Shaping a nanobody interface against AF_1994

Our target was the uncharacterized Archaeoglobus fulgidus protein AF_1994, or possibly one domain of it: SVTVGHTTVYYTNVPDAKAEVLAGYLQEEFGFTSDTDILLSMSGNEYEVRIPSSYSSPSEVEESFKVYFALLASRVSEEVFFGSPVKLVLVTHQNDELFAVKNQYSFEKAGRVFVYFKGVDREQAFNLANYLESLVGENYDWDVIFEQSEGVYHVVPFVGINDASELTPEMENSYQSMATELEDVLGGDVVVHLVNFEGYEVAAFEG

Our starting binder was this nanobody: QVQLVESGGGLVQPGGSLRLSCAASGRQFSYYRMNWVRQPPGKGLEWVSGISSSGGSTTYADSVEGRFTIIRDNDKKMVYLQMTSLKTEDTAVYYCAKTWGYKTYDYEGQGTQVTVSS

Predicted starting complex, target first:
């Protein structure tokens, strides 16, 4: 096993160095203050990471946490395992599975703007991240999904409103301007989809 | 990680009002259900109120329902507890906490003292 802070990783079929990087990454990510035992294994080409919680059944896990956990799987894949397939499993203290996700996206960032991308090249994801950071500044945490479908770029920022009734005219103008500017940044047609933290779309803006 | 700092407590008379604030940091804040929990003198932690990650669903302990209102602002990473019609039994240290399991609340702050006394 290997320990960083309160995070101990028990591992099989994985190099010591990878387990140590994972322990550090999860300690930083979750900020565990109590000793927490992570199980790490590799089967075939996929790393499996089992993270304990005090939940007792799957129905107790909120949809917003499942969204977060899915994004985390992509970051762990990219930042710890260099893009390798990763399955994150939320478990009880008895190691019973509550919820599992696999990484769905590649990952790029600029400051605290995190871009999770698929079907676009990394340079475009990096350009998107830099553009968004220029808008919000270095201290703004922002998760954004970025993908292409049927010749259209879909930019999907997570936002702090629940539905369209919370949009102000100023917000609508700002996101419309963003959609238009992104067509130049990305070199094609763009739709900006605002989603709440449960993953539901609340508005869309065509560039 | 989420870091939480509570404020807004104080000494108030029965029937009074007070607004508690919780300043959060960290990207995970908007994905977690948030709660207020309290610890009365000489007693264990008691859940007070919770709010869904979106803010669309709020819940309250029977003892405070109708008197307290929980609010969150995900853009500013804030959670509030608006307390009205305060009673002496509301005296406690109040903590802001994220949900991390069944009836399990992860709190990191020092809390904020509310004292309701004549």
């Amino acid at each position: 096993s290997v320990t960083v802070g309160h995070t101990t990783v028990y591992y099989t079929n994985v190099p010591d160095a990878k387990a140590e990087v994972l322990a550090g990454y999860l300690q930083e990510e979750f900020g565990f203050t109590s000793d927490t035992d992570i199980l790490l294994s590799m089967s075939g080409n996929e790393y499996e990471v089992r993270i304990p919680s005090s939940y007792s059944s799957p129905s107790e896990v909120e949809e917003s946490f499942k969204v977060y956990f899915a994004l985390l799987a992509s970051r762990v894949s990219e930042e710890v395992f260099f893009g390798s397939p990763v399955k994150l499993v939320l478990v009880t203290h008895q190691n019973d599975e509550l919820f599992a996700v696999k990484n769905q996206y590649s990952f790029e960032k600029a400051g605290r703007v995190f871009v999770y991308f698929k079907g676009v090249d990394r340079e475009q994801a990096f350009n998107l991240a830099n553009y968004l950071e220029s808008l919000v500044g270095e201290n703004y945490d922002w998760d954004v999904i970025f993908e292409q479908s049927e010749g259209v770029y879909h930019v999907v920022p997570f936002v702090g409103i629940n539905d369209a009734s919370e949009l102000t005219p100023e917000m609508e103008n700002s996101y419309q301007s963003m959609a238009t500017e992104l067509e130049d940044v990305l070199g094609g047609d763009v739709v900006v989809h605002l989603v709440n933290f449960e993953g539901y779309e609340v508005a869309a803006f065509e560039g | 990680q989420v870091q939480l700092v509570e404020s807004g407590g104080g000494l108030v008379q029965p029937g009074g009002s007070l607004r508690l604030s919780c300043a959060a940091s960290g990207r995970q804040f908007s994905y977690y259900r948030m709660n207020w929990v309290r610890q009365p003198p000489g007693k264990g932690l008691e859940w007070v109120s919770g709010i869904s990650s979106s803010g669309g669903s709020t819940t309250y302990a029977d003892s405070v329902e109708g008197r307290f209102t929980i609010i969150r602002d995900n853009d500013k990473k804030m959670v509030y507890l608006q307390m009205t019609s305060l009673k002496t039994e509301d005296t406690a240290v109040y903590y802001c906490a994220k949900t991390w399991g069944y009836k399990t609340y992860d709190y990191e702050g020092q809390g904020t003292q509310v004292t309701v006394s004549s």

Let's begin with the site, numbering each chain sequentially rather than by an antibody scheme. The target offered an aromatic patch at F30, F32 and F65, a second hydrophobic surface around V67, Y68 and F197, and acidic residues including E62, D141 and D143. Every structure and outcome here was computed, and none was tested in a laboratory. Each trial modified the best design so far, which we'll call the reference.

Trial 1. The changes were Y31M, G56S, W100L, G101E and T104H. Binder Y31 had rested against target V67, Y68 and F197, W100 on the aromatic patch, and T104 on target S54; the glycines made only glancing contact. Introducing these changes sharply lowered predicted affinity. No reliable binding arrangement emerged. Losing large aromatic side chains was a plausible cause, though no single change could be blamed.

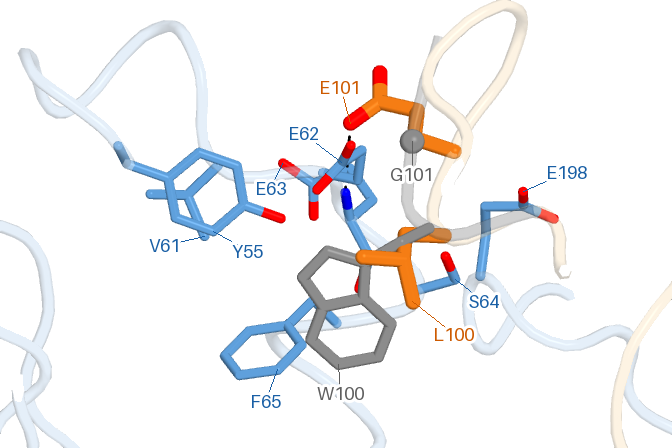
W100L and G101E near target Y55, E62 and F65, with the earlier binder superposed; old side chains are gray, new ones orange and target residues blue. Throughout, dashed lines are the polar contacts of just the one model drawn; the text counts only contacts that most of the models share.

Trial 2. Next came R27Y, Q28K, W100Q and G101S. Binder R27 had formed salt bridges with target D141 and D143, Q28 had hydrogen-bonded to target E29, and W100 had covered the aromatic patch, with G101 grazing target Y55. Once the changes were made, the modelled grip was far looser than the reference's. The binder could not be placed with confidence, perhaps because charge pairing and hydrophobic packing were removed together.

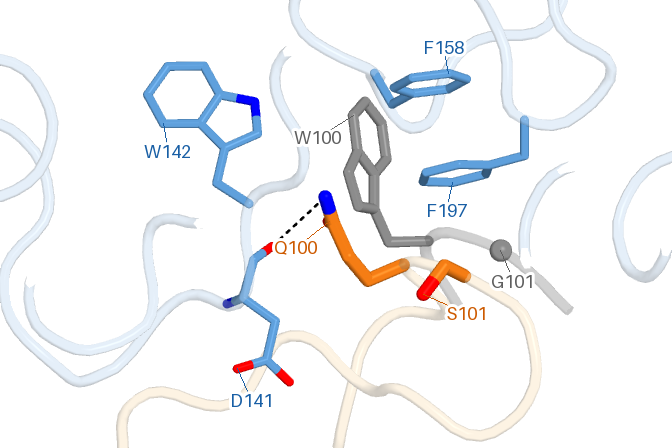
W100Q and G101S with target D141, W142, F158 and F197, the earlier binder superposed.

Trial 3. This trial combined Y32W, R33H, K98R, Y102S and Y105F. Binder Y32 had touched target F65, R33 had paired with E62, K98 had brushed F30, and Y102 had leaned on E60; binder Y105 had no lasting partner. Predicted binding rose, and this design became the reference. W32 now spanned target F30, F65 and Y68, H33 hydrogen-bonded to E62, and R98 reached the backbone of F30, while S102 made little contact. Broader packing or arginine's longer reach may have helped, but neither was tested alone.

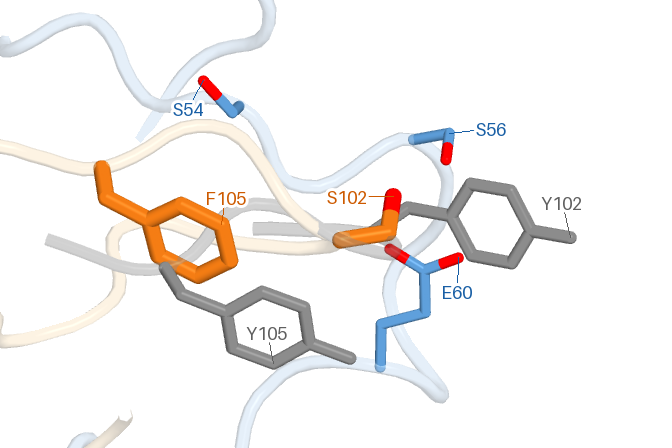
Y102S and Y105F with target S54, S56 and E60.

Trial 4. Now consider H33Y, T99H and F105Y. Binder H33 had hydrogen-bonded to target E62, T99 had grazed Y55, and F105 had no steady contact. Introducing them left predicted affinity about the same, so the reference stood. Y33 still touched target E62 without the hydrogen bond, and H99 settled against target Y55. A small loss and a small gain may have cancelled.

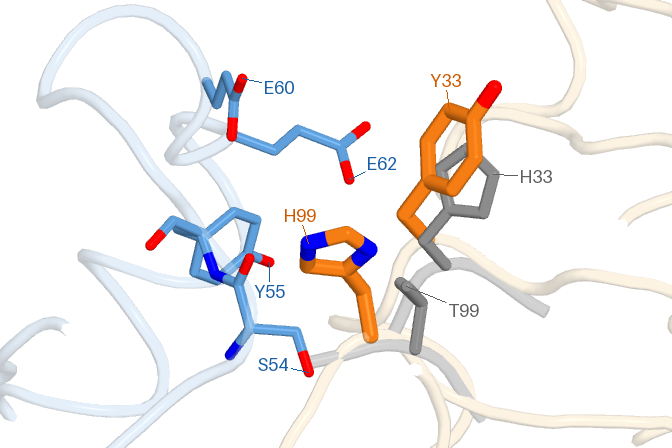
T99H and H33Y with target S54, Y55, E60 and E62.

Trial 5. Here the changes were R27Y and W32R. Binder R27 had engaged target D141 and D143, and W32 had lain against target F30, F65 and Y68. With both made, the expected grip was much weaker, and no dependable complex was found. Arginine probably suited the acidic spot it left far better than the aromatic one it entered, where burying a charge would be costly.

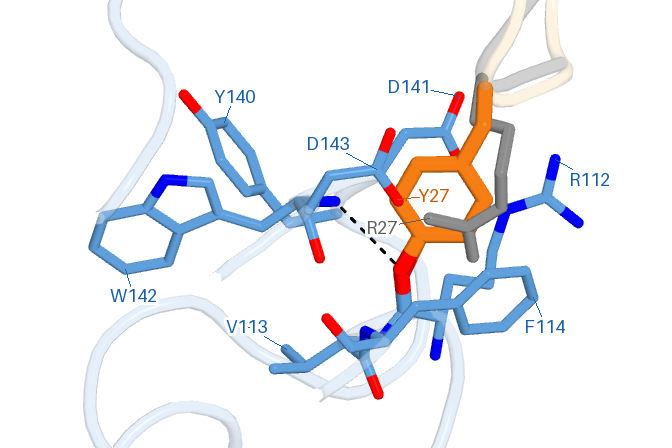
R27Y with target R112, F114, D141 and D143.

Trial 6. K103G, T104K and F105Y altered a stretch of the binder's third loop where only T104 had steadily touched the target, at S54. Computed binding stayed about level, and the reference was kept. Target S54 gained backbone hydrogen bonds with binder T99, G101 and K104 but lost its bond with W100. The loop apparently could rearrange without net benefit.

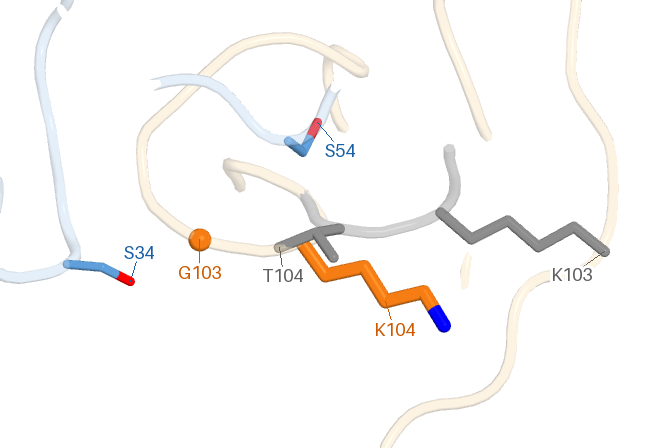
T104K and K103G with target S34 and S54.

Trial 7. Then came T99Q and F105Y. Binder T99 had only skimmed target Y55, and F105 had no regular partner. Introducing the pair slightly raised predicted affinity, giving us a new reference. Q99 merely brushed target Y55 and E62, Y105 remained unengaged, and binder D106 lost a hydrogen bond to target T33. The contacts did not explain this small gain.

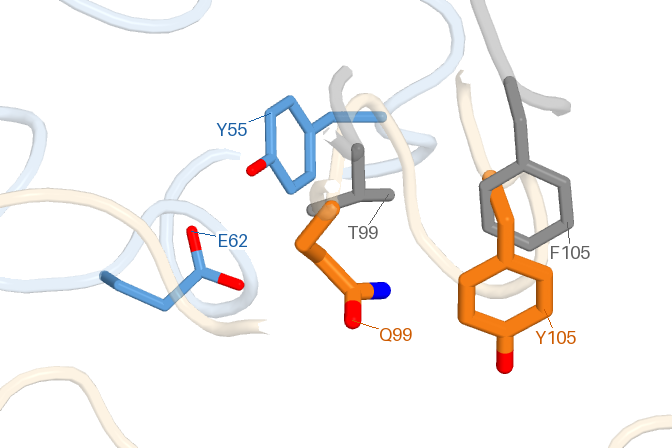
T99Q and F105Y with target Y55 and E62.

Trial 8. This set was R27D, Y31F and S54N. Binder R27 had paired with target D141 and D143, Y31 had hydrogen-bonded to D143, and the backbone of binder S54 had bonded to target N162. Once they were made, the modelled grip loosened greatly, leaving no trustworthy pose. Aspartate would likely be repelled by those acids, and phenylalanine lacks tyrosine's hydroxyl, but these effects were not separated.

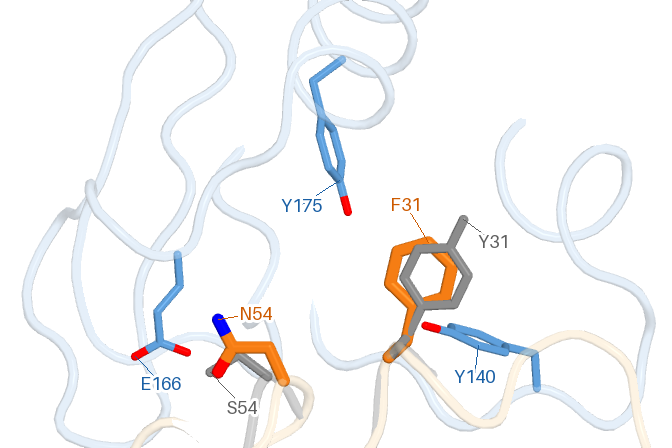
Y31F and S54N with target Y140, E166 and Y175, the earlier binder superposed.

Trial 9. Take S30Y and G50Y. Binder S30 had sat against target F197, while G50 had no stable contact. Predicted binding dropped. Y30 packed against target D141 and F197 and hydrogen-bonded to the D141 backbone, but binder R27 lost its backbone bond to D141, binder S53 its bond to target S64, and W32 its contact with target F30. A bulky ring replacing glycine may have displaced the binder's loops.

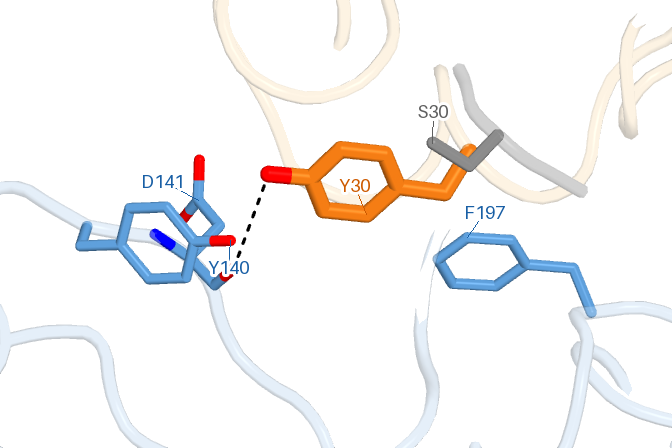
S30Y with target Y140, D141 and F197.

Trial 10. The changes were R27F, Q28Y and W100F. Binder R27 had held the target's acidic pair, Q28 had bonded to target E29, and W100 had occupied the aromatic patch. Introducing them lowered predicted affinity. F27 scarcely met the target, Y28 lay against target Y68, R75, F114 and D143, and F100 kept F65 but left F30 and F32. The new packing apparently could not repay the lost salt bridges and other contacts.

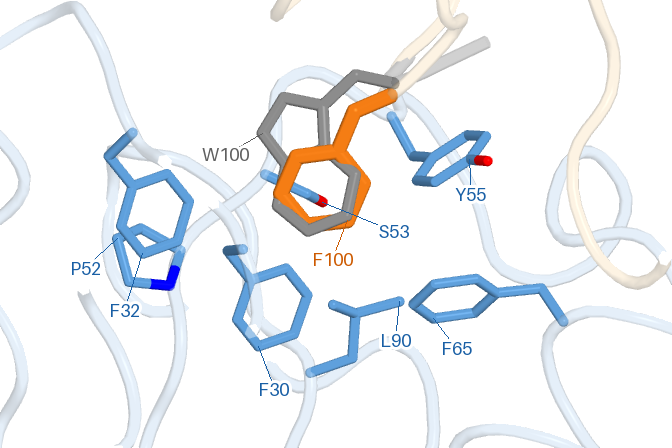
W100F with target F30, F32, Y55, F65 and L90.

Trial 11. This trial joined S30Y, W32Y, S57Y and Q99T. Binder S30 had touched target F197, W32 had met F30 and F65, and Q99 had grazed Y55 and E62; binder S57 had no steady partner. With these made, the predicted grip was tighter, and the design became the reference. Y30 again engaged target D141 and F197, Y32 kept F65, and Y57 and T99 made little or no contact. Binder S53 gained a hydrogen bond to target E198. Since S30Y appeared in both a loss and a gain, its companions evidently mattered, casting suspicion on G50Y in trial 9.

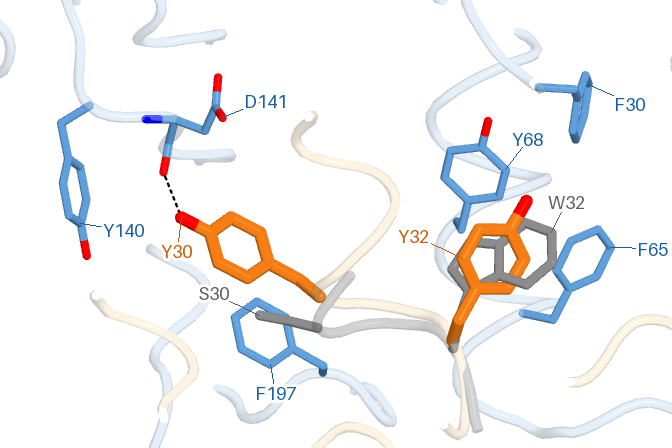
W32Y and S30Y with target F30, F65, Y68, D141 and F197.

Trial 12. Next were Y57S, Y105F and D106Q. Neither binder tyrosine had a persistent contact, and D106 had only brushed target T33. Computed binding held roughly level, so the reference stayed. Q106 hydrogen-bonded to the backbone of target F30 and G31, while bonds to target F197 and Y140 disappeared elsewhere, possibly an even trade.

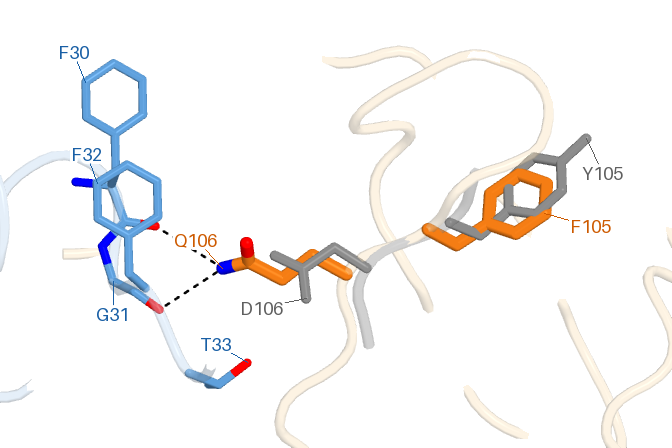
D106Q and Y105F with target F30, G31, F32 and T33.

Trial 13. Y31L came alone. Binder Y31 had nestled against target V67, Y68 and F197, hydrogen-bonding to D143 and, through its backbone, to S64. Introducing leucine greatly lowered predicted affinity, and no credible pose remained. Here we could assign the loss to one change. Hydrophobicity alone seemed insufficient, since leucine offers neither the flat ring nor the hydroxyl.

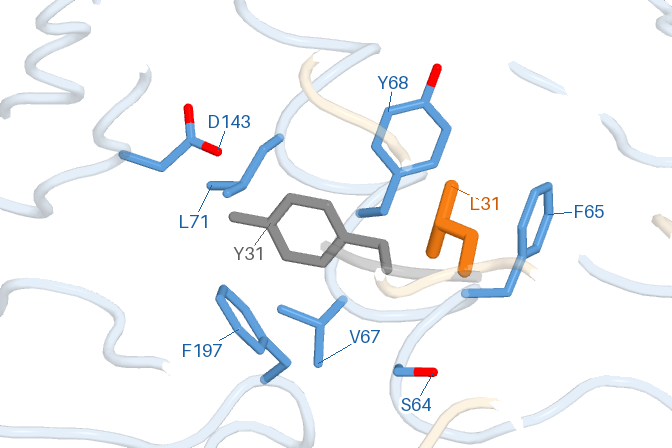
Y31L with target S64, V67, Y68, D143 and F197.

Trial 14. Consider Y32F, W100F and T104Q. Binder Y32 had touched target F65, W100 the aromatic patch, and T104 target S54. Once these were made, the modelled grip was looser than the reference's. Yet F32 added target Y68, F100 kept the patch and reached target I51 and L90, and Q104 hydrogen-bonded to target S54. Binder Y30 lost its bond to target D141, but the contacts gave no clear explanation.

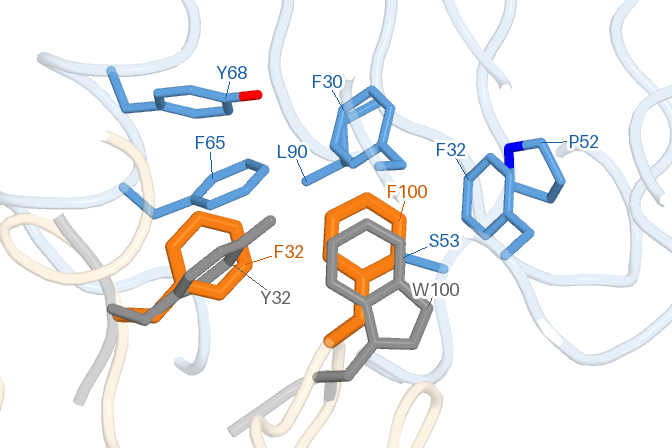
W100F and Y32F with target F30, F32, F65, Y68 and L90.

The best design overall came from trial 11: QVQLVESGGGLVQPGGSLRLSCAASGRQFYYYHMNWVRQPPGKGLEWVSGISSSGGYTTYADSVEGRFTIIRDNDKKMVYLQMTSLKTEDTAVYYCARTWGSKTYDYEGQGTQVTVSS

It carried S30Y, R33H, S57Y, K98R and Y102S, with positions 32, 99 and 105 back at their starting residues. Its predicted binding was far better than the starting nanobody's, with moderate confidence in the interface.

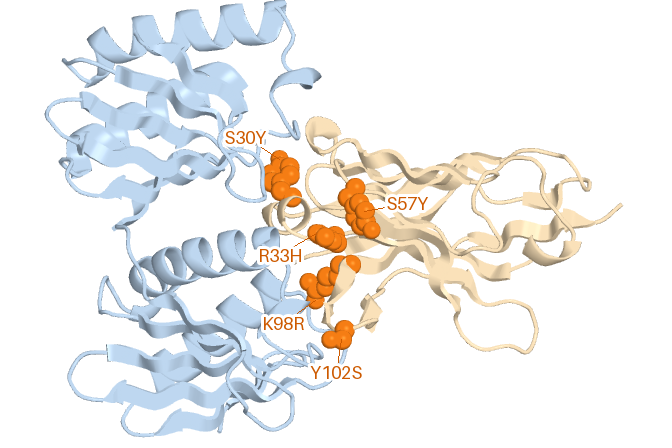
The final complex, with the target pale blue, the binder pale orange and side chains that differ from the start as orange spheres.

So what did this target want? The predictions most clearly favored tyrosine at binder position 31, combining ring packing with a hydrogen bond to target D143. They also favored arginine at 27 against target D141 and D143, and tryptophan at 100 on the aromatic patch; every design replacing either fared worse, though always alongside other changes. Around that core, the favored binders had tyrosine or tryptophan at 32, tyrosine at 30, histidine at 33, arginine at 98 and serine at 102, which ultimately hydrogen-bonded to target S54, S56 and E60. None of those was shown to help alone. Binder positions 57, 99 and 105 appeared tolerant. The predictions argued against leucine at 31 and, less directly, against an acid at 27, a positive charge at 32, bulk at 50 and smaller side chains at 100.